Target, a DUF6894 domain-containing protein from Bradyrhizobium: MAQVYFHCSNSEGARIDQRGLAVGNLAEARDHAARVVQSLITAQGPEDWRDWTLHASDDLDVEIFALPFSSVLGKPH

Starting minibinder: QISLKKYKIQYRIVLLVKLFLESQGIVDPELEELFKRFKSAIKSGKASEKEIEKILKKLKKLMKKFMDVFEEVIEEMEEEEKNN

In silico complex, binder last:
Amino acid sequence: MAQVYFHCSNSEGARIDQRGLAVGNLAEARDHAARVVQSLITAQGPEDWRDWTLHASDDLDVEIFALPFSSVLGKPH
Amino acid sequence: QISLKKYKIQYRIVLLVKLFLESQGIVDPELEELFKRFKSAIKSGKASEKEIEKILKKLKKLMKKFMDVFEEVIEEMEEEEKNN
């Protein structure tokens, strides 16, 4: 079990995850990351988040994976 | 202060391998214990480099054991397909 933090950022700003989530494996972390991104996009709209990336890191700030918000967004154009 | 700067690359590799094995259903108590000891040692700054290297050597050996098993299974599956 690992505590993973789901920080979001772009070149101008960051949204720091101060709470984190205890996960049992990488699949759980990826599923949660996708839900975090979808939730933010739904609440604020995709145009606010286009250049953002979610960085899943452990409690020593060592990055496990990154999830660009654009990869979660549809591409109707 | 923190040995993490010196061992950051090795720590990241061990973390990712551990998480990969867990994603494949491999949850090993010895691996978990060694990982926790490694993480604690590099975080605390109180462990000597010799102690850290000893833990890391054990971790590498254990993780290599699991990766070798995966390799052997793949090779056996390929041989059976050719022979059938």

All structures here are modelled, so read every effect on binding as a prediction, not a measurement.

## Round 1

Problem: In the binder's first helix, Arg12 packs against target Val62 and hydrogen-bonds to the backbone of target Glu63, while Leu16 contacts target Ile64. What does Arg12Gln/Leu16Ile do?

Solution: The predicted effect is positive, and this design becomes the template for further replacements. Gln12 and Ile16 keep the same partners, while binder Leu19 gains packing on target Asn25 and a backbone-to-backbone hydrogen bond with target Leu26. The pair may seat the helix better.

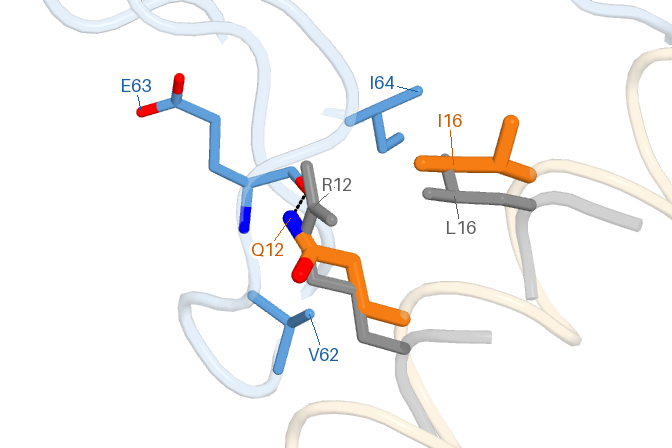
Arg12Gln/Leu16Ile beside target Val62, Glu63 and Ile64, with old side chains gray, new ones orange and target residues blue. Dashes in these pictures mark polar contacts in a single prediction; the text follows the consensus of the predictions, so the two can differ.

## Round 2

Problem: Further along helix 1, Lys18 grazes target Met1 and Ser23 rests on target Asn25. How does Lys18Phe/Ser23Tyr fare?

Solution: It brings a large predicted loss, with no reliable placement of the binder. Either aromatic ring may be too bulky here.

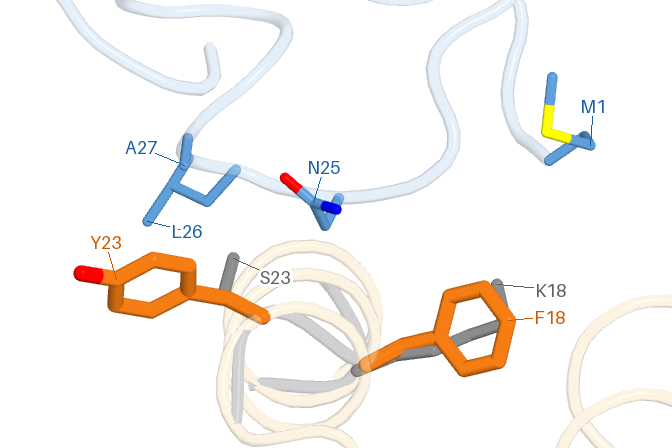
Lys18Phe/Ser23Tyr near target Met1, Asn25, Leu26 and Ala27.

## Round 3

Problem: Binder Tyr11 hydrogen-bonds to target Asp58 and packs against it, Leu60 and Val62. In helix 2, Lys39 forms a salt bridge with target Asp59 and touches Leu60. What follows from Tyr11Met/Lys39Asn?

Solution: The modelled interaction gets much weaker and the pose uncertain. Losing both a hydroxyl and a positive charge probably leaves this acidic target loop without good partners.

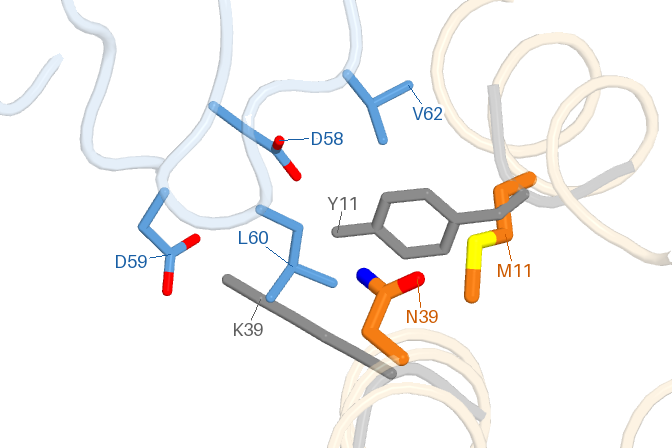
Tyr11Met/Lys39Asn overlaid on the template's pose, by target Asp58, Asp59, Leu60 and Val62.

## Round 4

Problem: Binder Gln12 meets target Val62 and Glu63; Leu15, target Asp58 and Ile64; Leu19, target Asn25, Leu26 and Ile64; and Ser23, target Asn25. What about Gln12Val/Leu15Tyr/Leu19Tyr/Ser23Thr?

Solution: This set is expected to reduce affinity sharply, and no clear binding mode emerges. Valine's side chain cannot hydrogen-bond, and two tyrosines may crowd target Ile64.

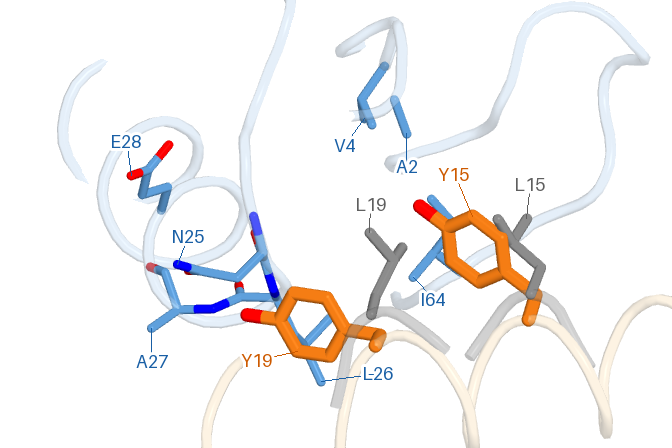
Leu15Tyr/Leu19Tyr overlaid on the template's pose, near target Asn25, Leu26 and Ile64.

## Round 5

Problem: Tyr11Phe/Leu15Ile/Ser23Thr/Lys43Arg alters the binder's contacts with target Asp58, Ile64, Asn25 and Leu60, respectively. What do these chemically similar side chains do?

Solution: They are predicted to impair binding severely, leaving the docking unresolved. Phenylalanine lacks the hydroxyl that bonds to target Asp58, a plausible cause among four.

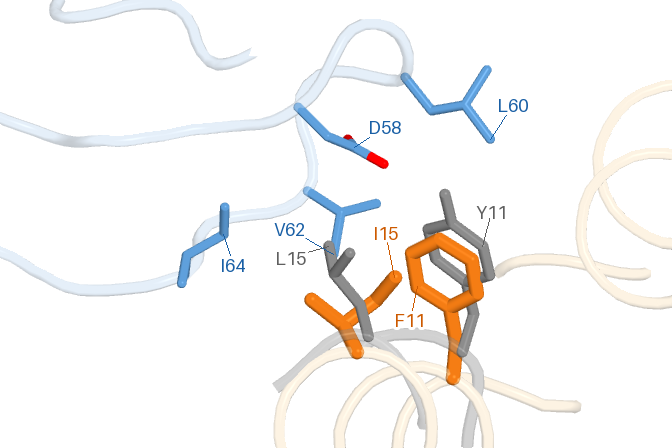
Tyr11Phe/Leu15Ile overlaid on the template's pose, by target Asp58, Leu60, Val62 and Ile64.

## Round 6

Problem: Binder Ile16 packs on target Ile64, and Lys39 pairs with target Asp59. What is the effect of Ile16Phe/Lys39Arg?

Solution: The predicted effect is strongly negative, and the complex is poorly defined. Arginine keeps the charge, so the size or shape of either newcomer is the likelier problem.

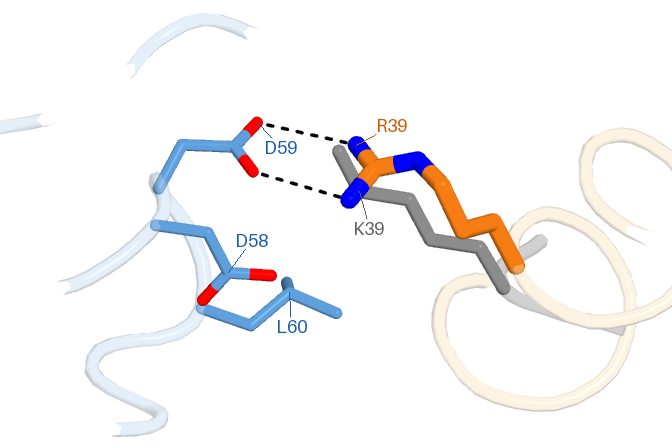
Lys39Arg beside target Asp58, Asp59 and Leu60.

## Round 7

Problem: Binder Lys18 and Phe20 brush target Met1 and Leu26, respectively. Lys39 bridges to target Asp59 and, like Lys43, touches target Leu60. How does Lys18Leu/Phe20Ala/Lys39Gln/Lys43Glu compare?

Solution: A large predicted loss results, without a trustworthy pose. Exchanging two positive charges for a neutral and a negative one probably suits the acidic loop poorly.

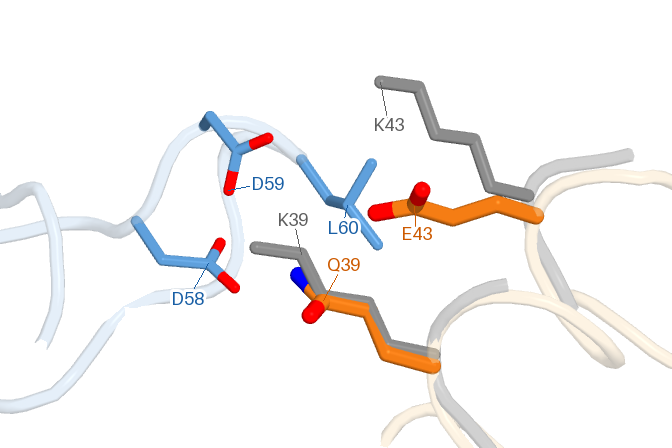
Lys39Gln/Lys43Glu overlaid on the template's pose, by target Asp58, Asp59 and Leu60.

## Round 8

Problem: Binder Ile16 lies against target Ile64, while Phe20 only skims target Leu26. What happens with Ile16Lys/Phe20Leu?

Solution: The modelled interaction weakens greatly, and the binder's position becomes doubtful. Lysine puts a charge at a hydrophobic contact, though the lost ring may also matter.

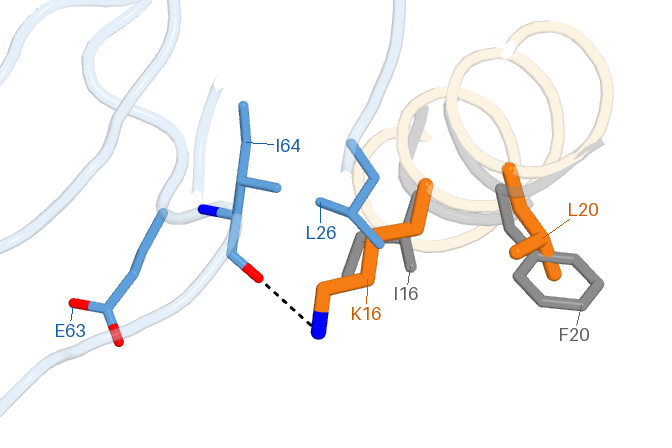
Ile16Lys/Phe20Leu near target Leu26, Glu63 and Ile64.

## Round 9

Problem: Binder Tyr11, Gln12 and Lys39 make polar bonds to target Asp58, Glu63 and Asp59, respectively, and Glu22 rests on target Asn25. What does Tyr11Trp/Gln12Lys/Glu22Leu/Lys39Tyr do?

Solution: It is expected to reduce affinity greatly, and yields no dependable complex. Disturbing three polar links together may be more than this interface tolerates.

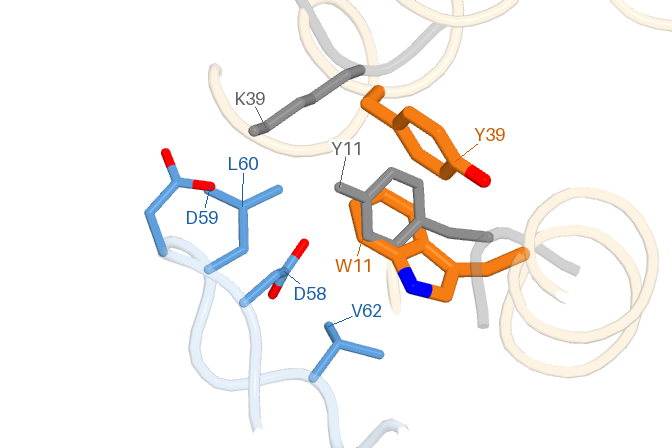
Tyr11Trp/Lys39Tyr overlaid on the template's pose, by target Asp58, Asp59, Leu60 and Val62.

## Round 10

Problem: Early in helix 1, Leu4 lightly touches target Leu60 and Val62; Ile16 contacts target Ile64. How does Leu4Ile/Ile16Thr fare?

Solution: Binding is predicted to be badly impaired, with the arrangement uncertain. Threonine keeps isoleucine's branching but is smaller and more polar, so it may cover target Ile64 poorly.

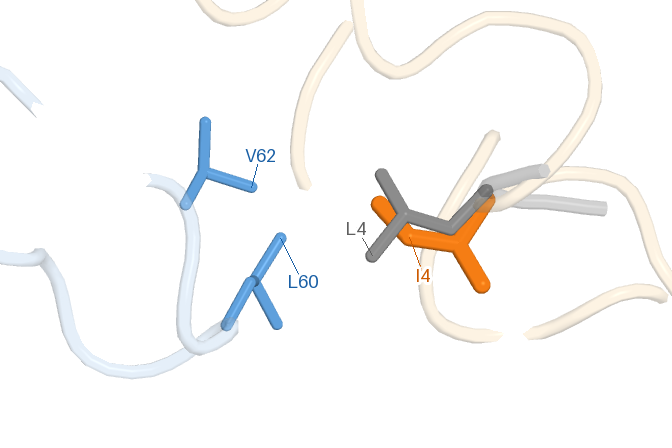
Leu4Ile beside target Leu60 and Val62.

## Round 11

Problem: Binder Gln12 and Ile16 line the target stretch from Val62 to Ile64. What comes of Gln12Trp/Ile16Val?

Solution: The predicted loss is large, and no pose stands out. Tryptophan may not fit where glutamine reaches the target backbone, and valine offers less packing surface.

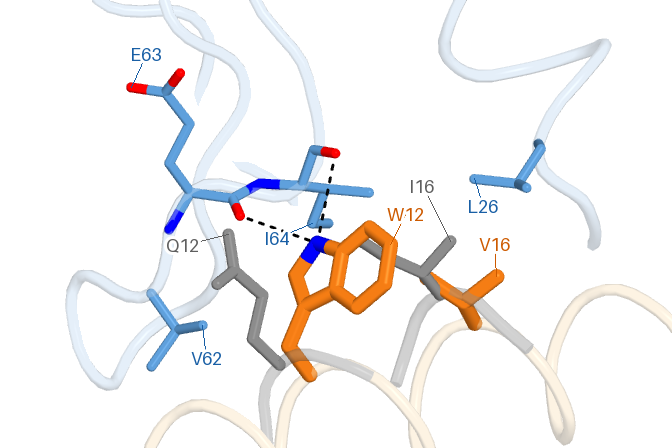
Gln12Trp/Ile16Val near target Val62, Glu63 and Ile64.

## Round 12

Problem: Binder Glu22 and Ser23 both pack against target Asn25. What does Glu22Asn/Ser23Glu change?

Solution: It is expected to enhance affinity and becomes the template. Both residues still touch target Asn25, and Glu23 adds packing on Ala27 and a salt bridge with Arg30 in the target's helix. That charge pair probably helps, although Asn22 may contribute.

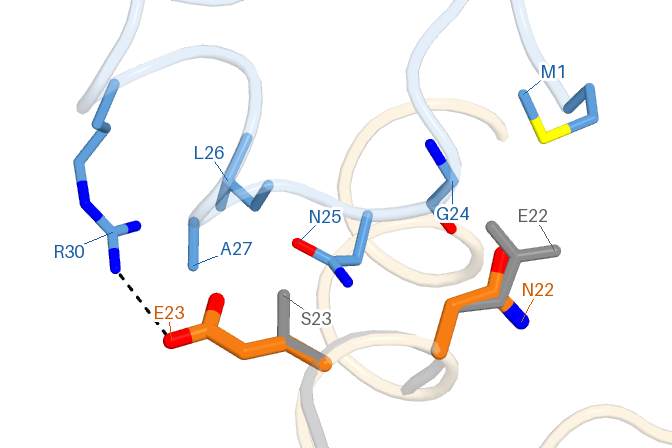
Glu22Asn/Ser23Glu near target Asn25, Ala27 and Arg30.

## Round 13

Problem: Binder Gln12, Ile16 and Lys39 engage target Glu63, Ile64 and Asp59, respectively, while Lys18 now has no lasting contact. What about Gln12Lys/Ile16Leu/Lys18Met/Lys39Arg?

Solution: The predicted effect is heavily negative, with no secure docking. Leu16 worked within the starting interface, so suspicion falls more on the other replacements or their combination.

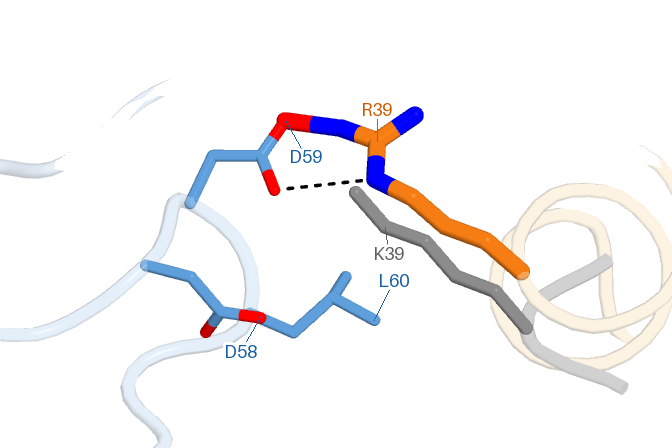
Lys39Arg next to target Asp58, Asp59 and Leu60.

## Round 14

Problem: Binder Leu4 grazes target Leu60 and Val62, Gln12 bonds to target Glu63, Asn22 touches target Asn25, and Glu23 pairs with target Arg30. How does Leu4Tyr/Gln12His/Asn22His/Glu23Met compare?

Solution: The modelled interaction becomes far weaker and its geometry unclear. Methionine cannot form the salt bridge, and three new rings may add crowding.

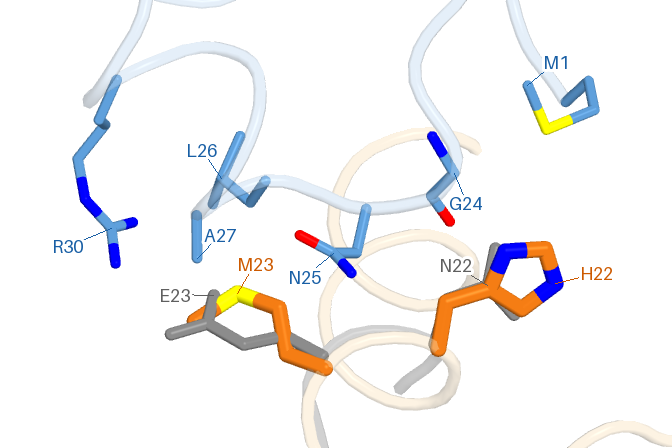
Asn22His/Glu23Met overlaid on the template's pose, near target Asn25, Ala27 and Arg30.

## Round 15

Problem: Lys60, Val69, Phe70 and Glu80, in the binder's third helix, make no persistent target contact. What does Lys60Glu/Val69Ala/Phe70Tyr/Glu80Ile do?

Solution: It gives a predicted gain and is the new template. None of the new residues holds a target contact either, so the cause is unexplained; an effect on the binder's own fold is possible.

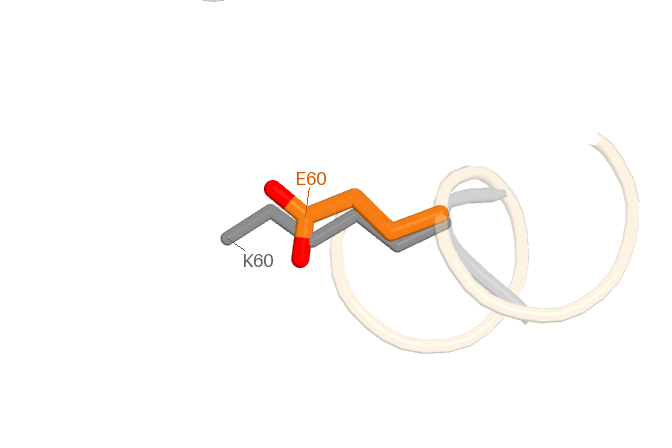
Binder Lys60Glu, with no target residue close enough to draw.

## Round 16

Problem: Binder Asn22 packs on target Asn25, and Lys39 contacts target Asp59 and Leu60. What follows from Asn22Gln/Lys39Glu?

Solution: The pair is predicted to impair binding greatly. Gln22 only brushes target Met1, Gly24 and Asn25, and Glu39 loses steady contact, plausibly repelled by the aspartates. Binder Lys43 takes over the salt bridge to target Asp59, evidently without compensating.

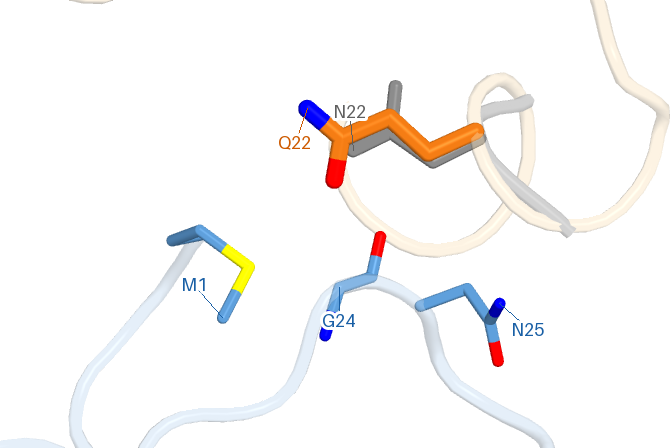
Asn22Gln near target Met1, Gly24 and Asn25.

## Round 17

Problem: Binder Glu23 pairs with target Arg30 and now also hydrogen-bonds to the backbone of target Ala27. Gln12 bonds to target Glu63, and Lys39 and Lys43 sit by target Asp59 and Leu60. What about Gln12Asn/Glu23Asp/Lys39Met/Lys43Asn?

Solution: Affinity is expected to fall steeply, and the binder finds no convincing position. Asn12 and Asp23 may be too short for their partners, and helix 2 loses both contacting lysines.

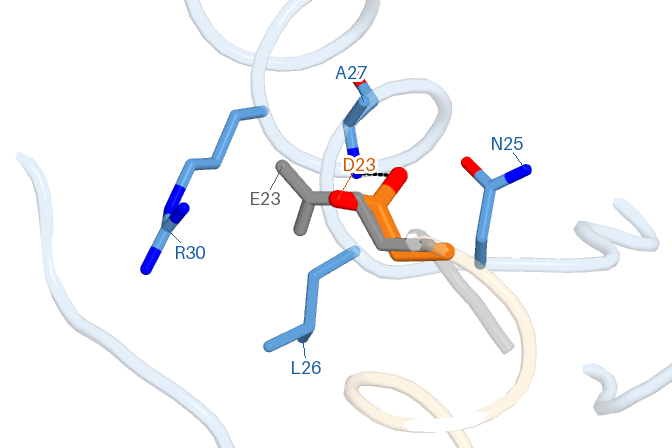
Glu23Asp near target Asn25, Ala27 and Arg30.

## Round 18

Problem: Neither Val17 in helix 1 nor Lys57 in helix 3 keeps contact with the target. How does Val17Met/Lys57Ala fare?

Solution: The predicted effect is neutral, so the template is retained. Both new side chains also stay off the interface, which probably explains the tolerance.

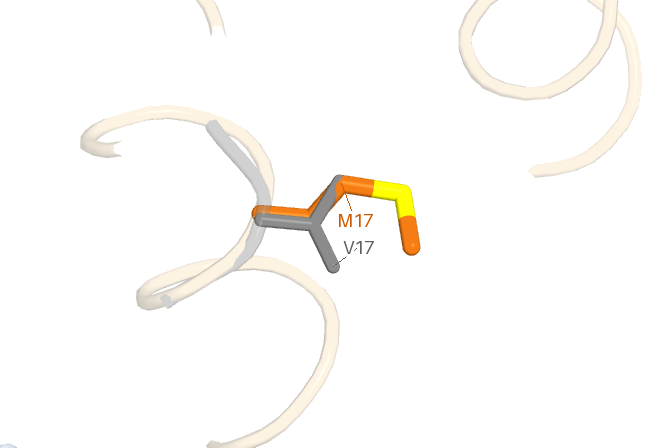
Binder Val17Met, with no target residue near enough to show.

## Round 19

Problem: Binder Tyr11 hydrogen-bonds to target Asp58, while Glu23 engages target Asn25, Ala27 and Arg30. What does Tyr11Trp/Glu23Phe do?

Solution: It causes a large predicted loss, with no well-supported pose. Removing the hydroxyl and the carboxylate probably loosens two separate anchors of helix 1.

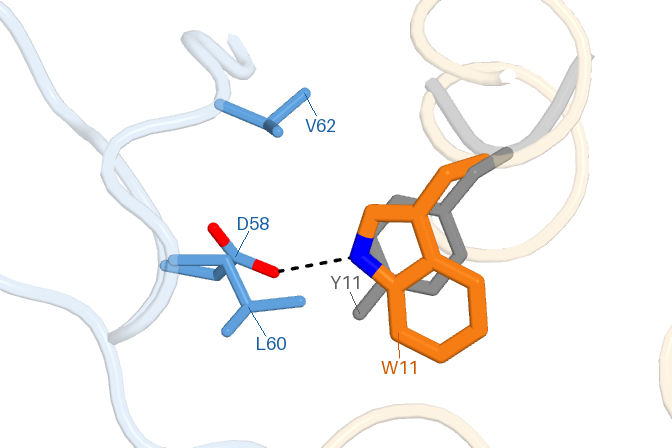
Tyr11Trp beside target Asp58, Leu60 and Val62.

## What the predictions favor

The best design is the round 15 template: QISLKKYKIQYQIVLIVKLFLNEQGIVDPELEELFKRFKSAIKSGKASEKEIEKILKKLEKLMKKFMDAYEEVIEEMEEIEKNN

It carries Arg12Gln/Leu16Ile/Glu22Asn/Ser23Glu/Lys60Glu/Val69Ala/Phe70Tyr/Glu80Ile, has a confidently modelled interface, and shows a large predicted gain over the start.

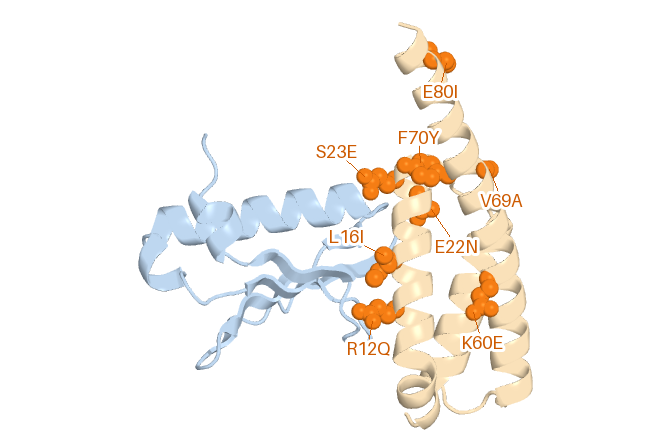
The final complex, with the target pale blue, the binder pale orange and side chains that differ from the start as orange spheres.

No replacement was tested alone, so preferences at single positions are inferences. The predictions favor a hydrophobic core of binder Leu15, Ile16 and Leu19 around target Ile64, with Leu19 also reaching target Leu26. At the target's acidic loop, they favor Tyr11 bonding to Asp58 and Lys39 pairing with Asp59, while Leu4 and Lys43 pack on target Leu60. Binder Gln12 supplies a hydrogen bond to the backbone of target Glu63, Asn22 rests on target Asn25, and Glu23 offers a long acidic side chain to target Arg30.

The models argue against losing Tyr11 or Lys39, even to close relatives, since every variant that does so suffers a large predicted loss. They also disfavor new aromatic bulk along the contact face of helix 1, polar or smaller residues at binder position 16, and acidic side chains facing the target's aspartates.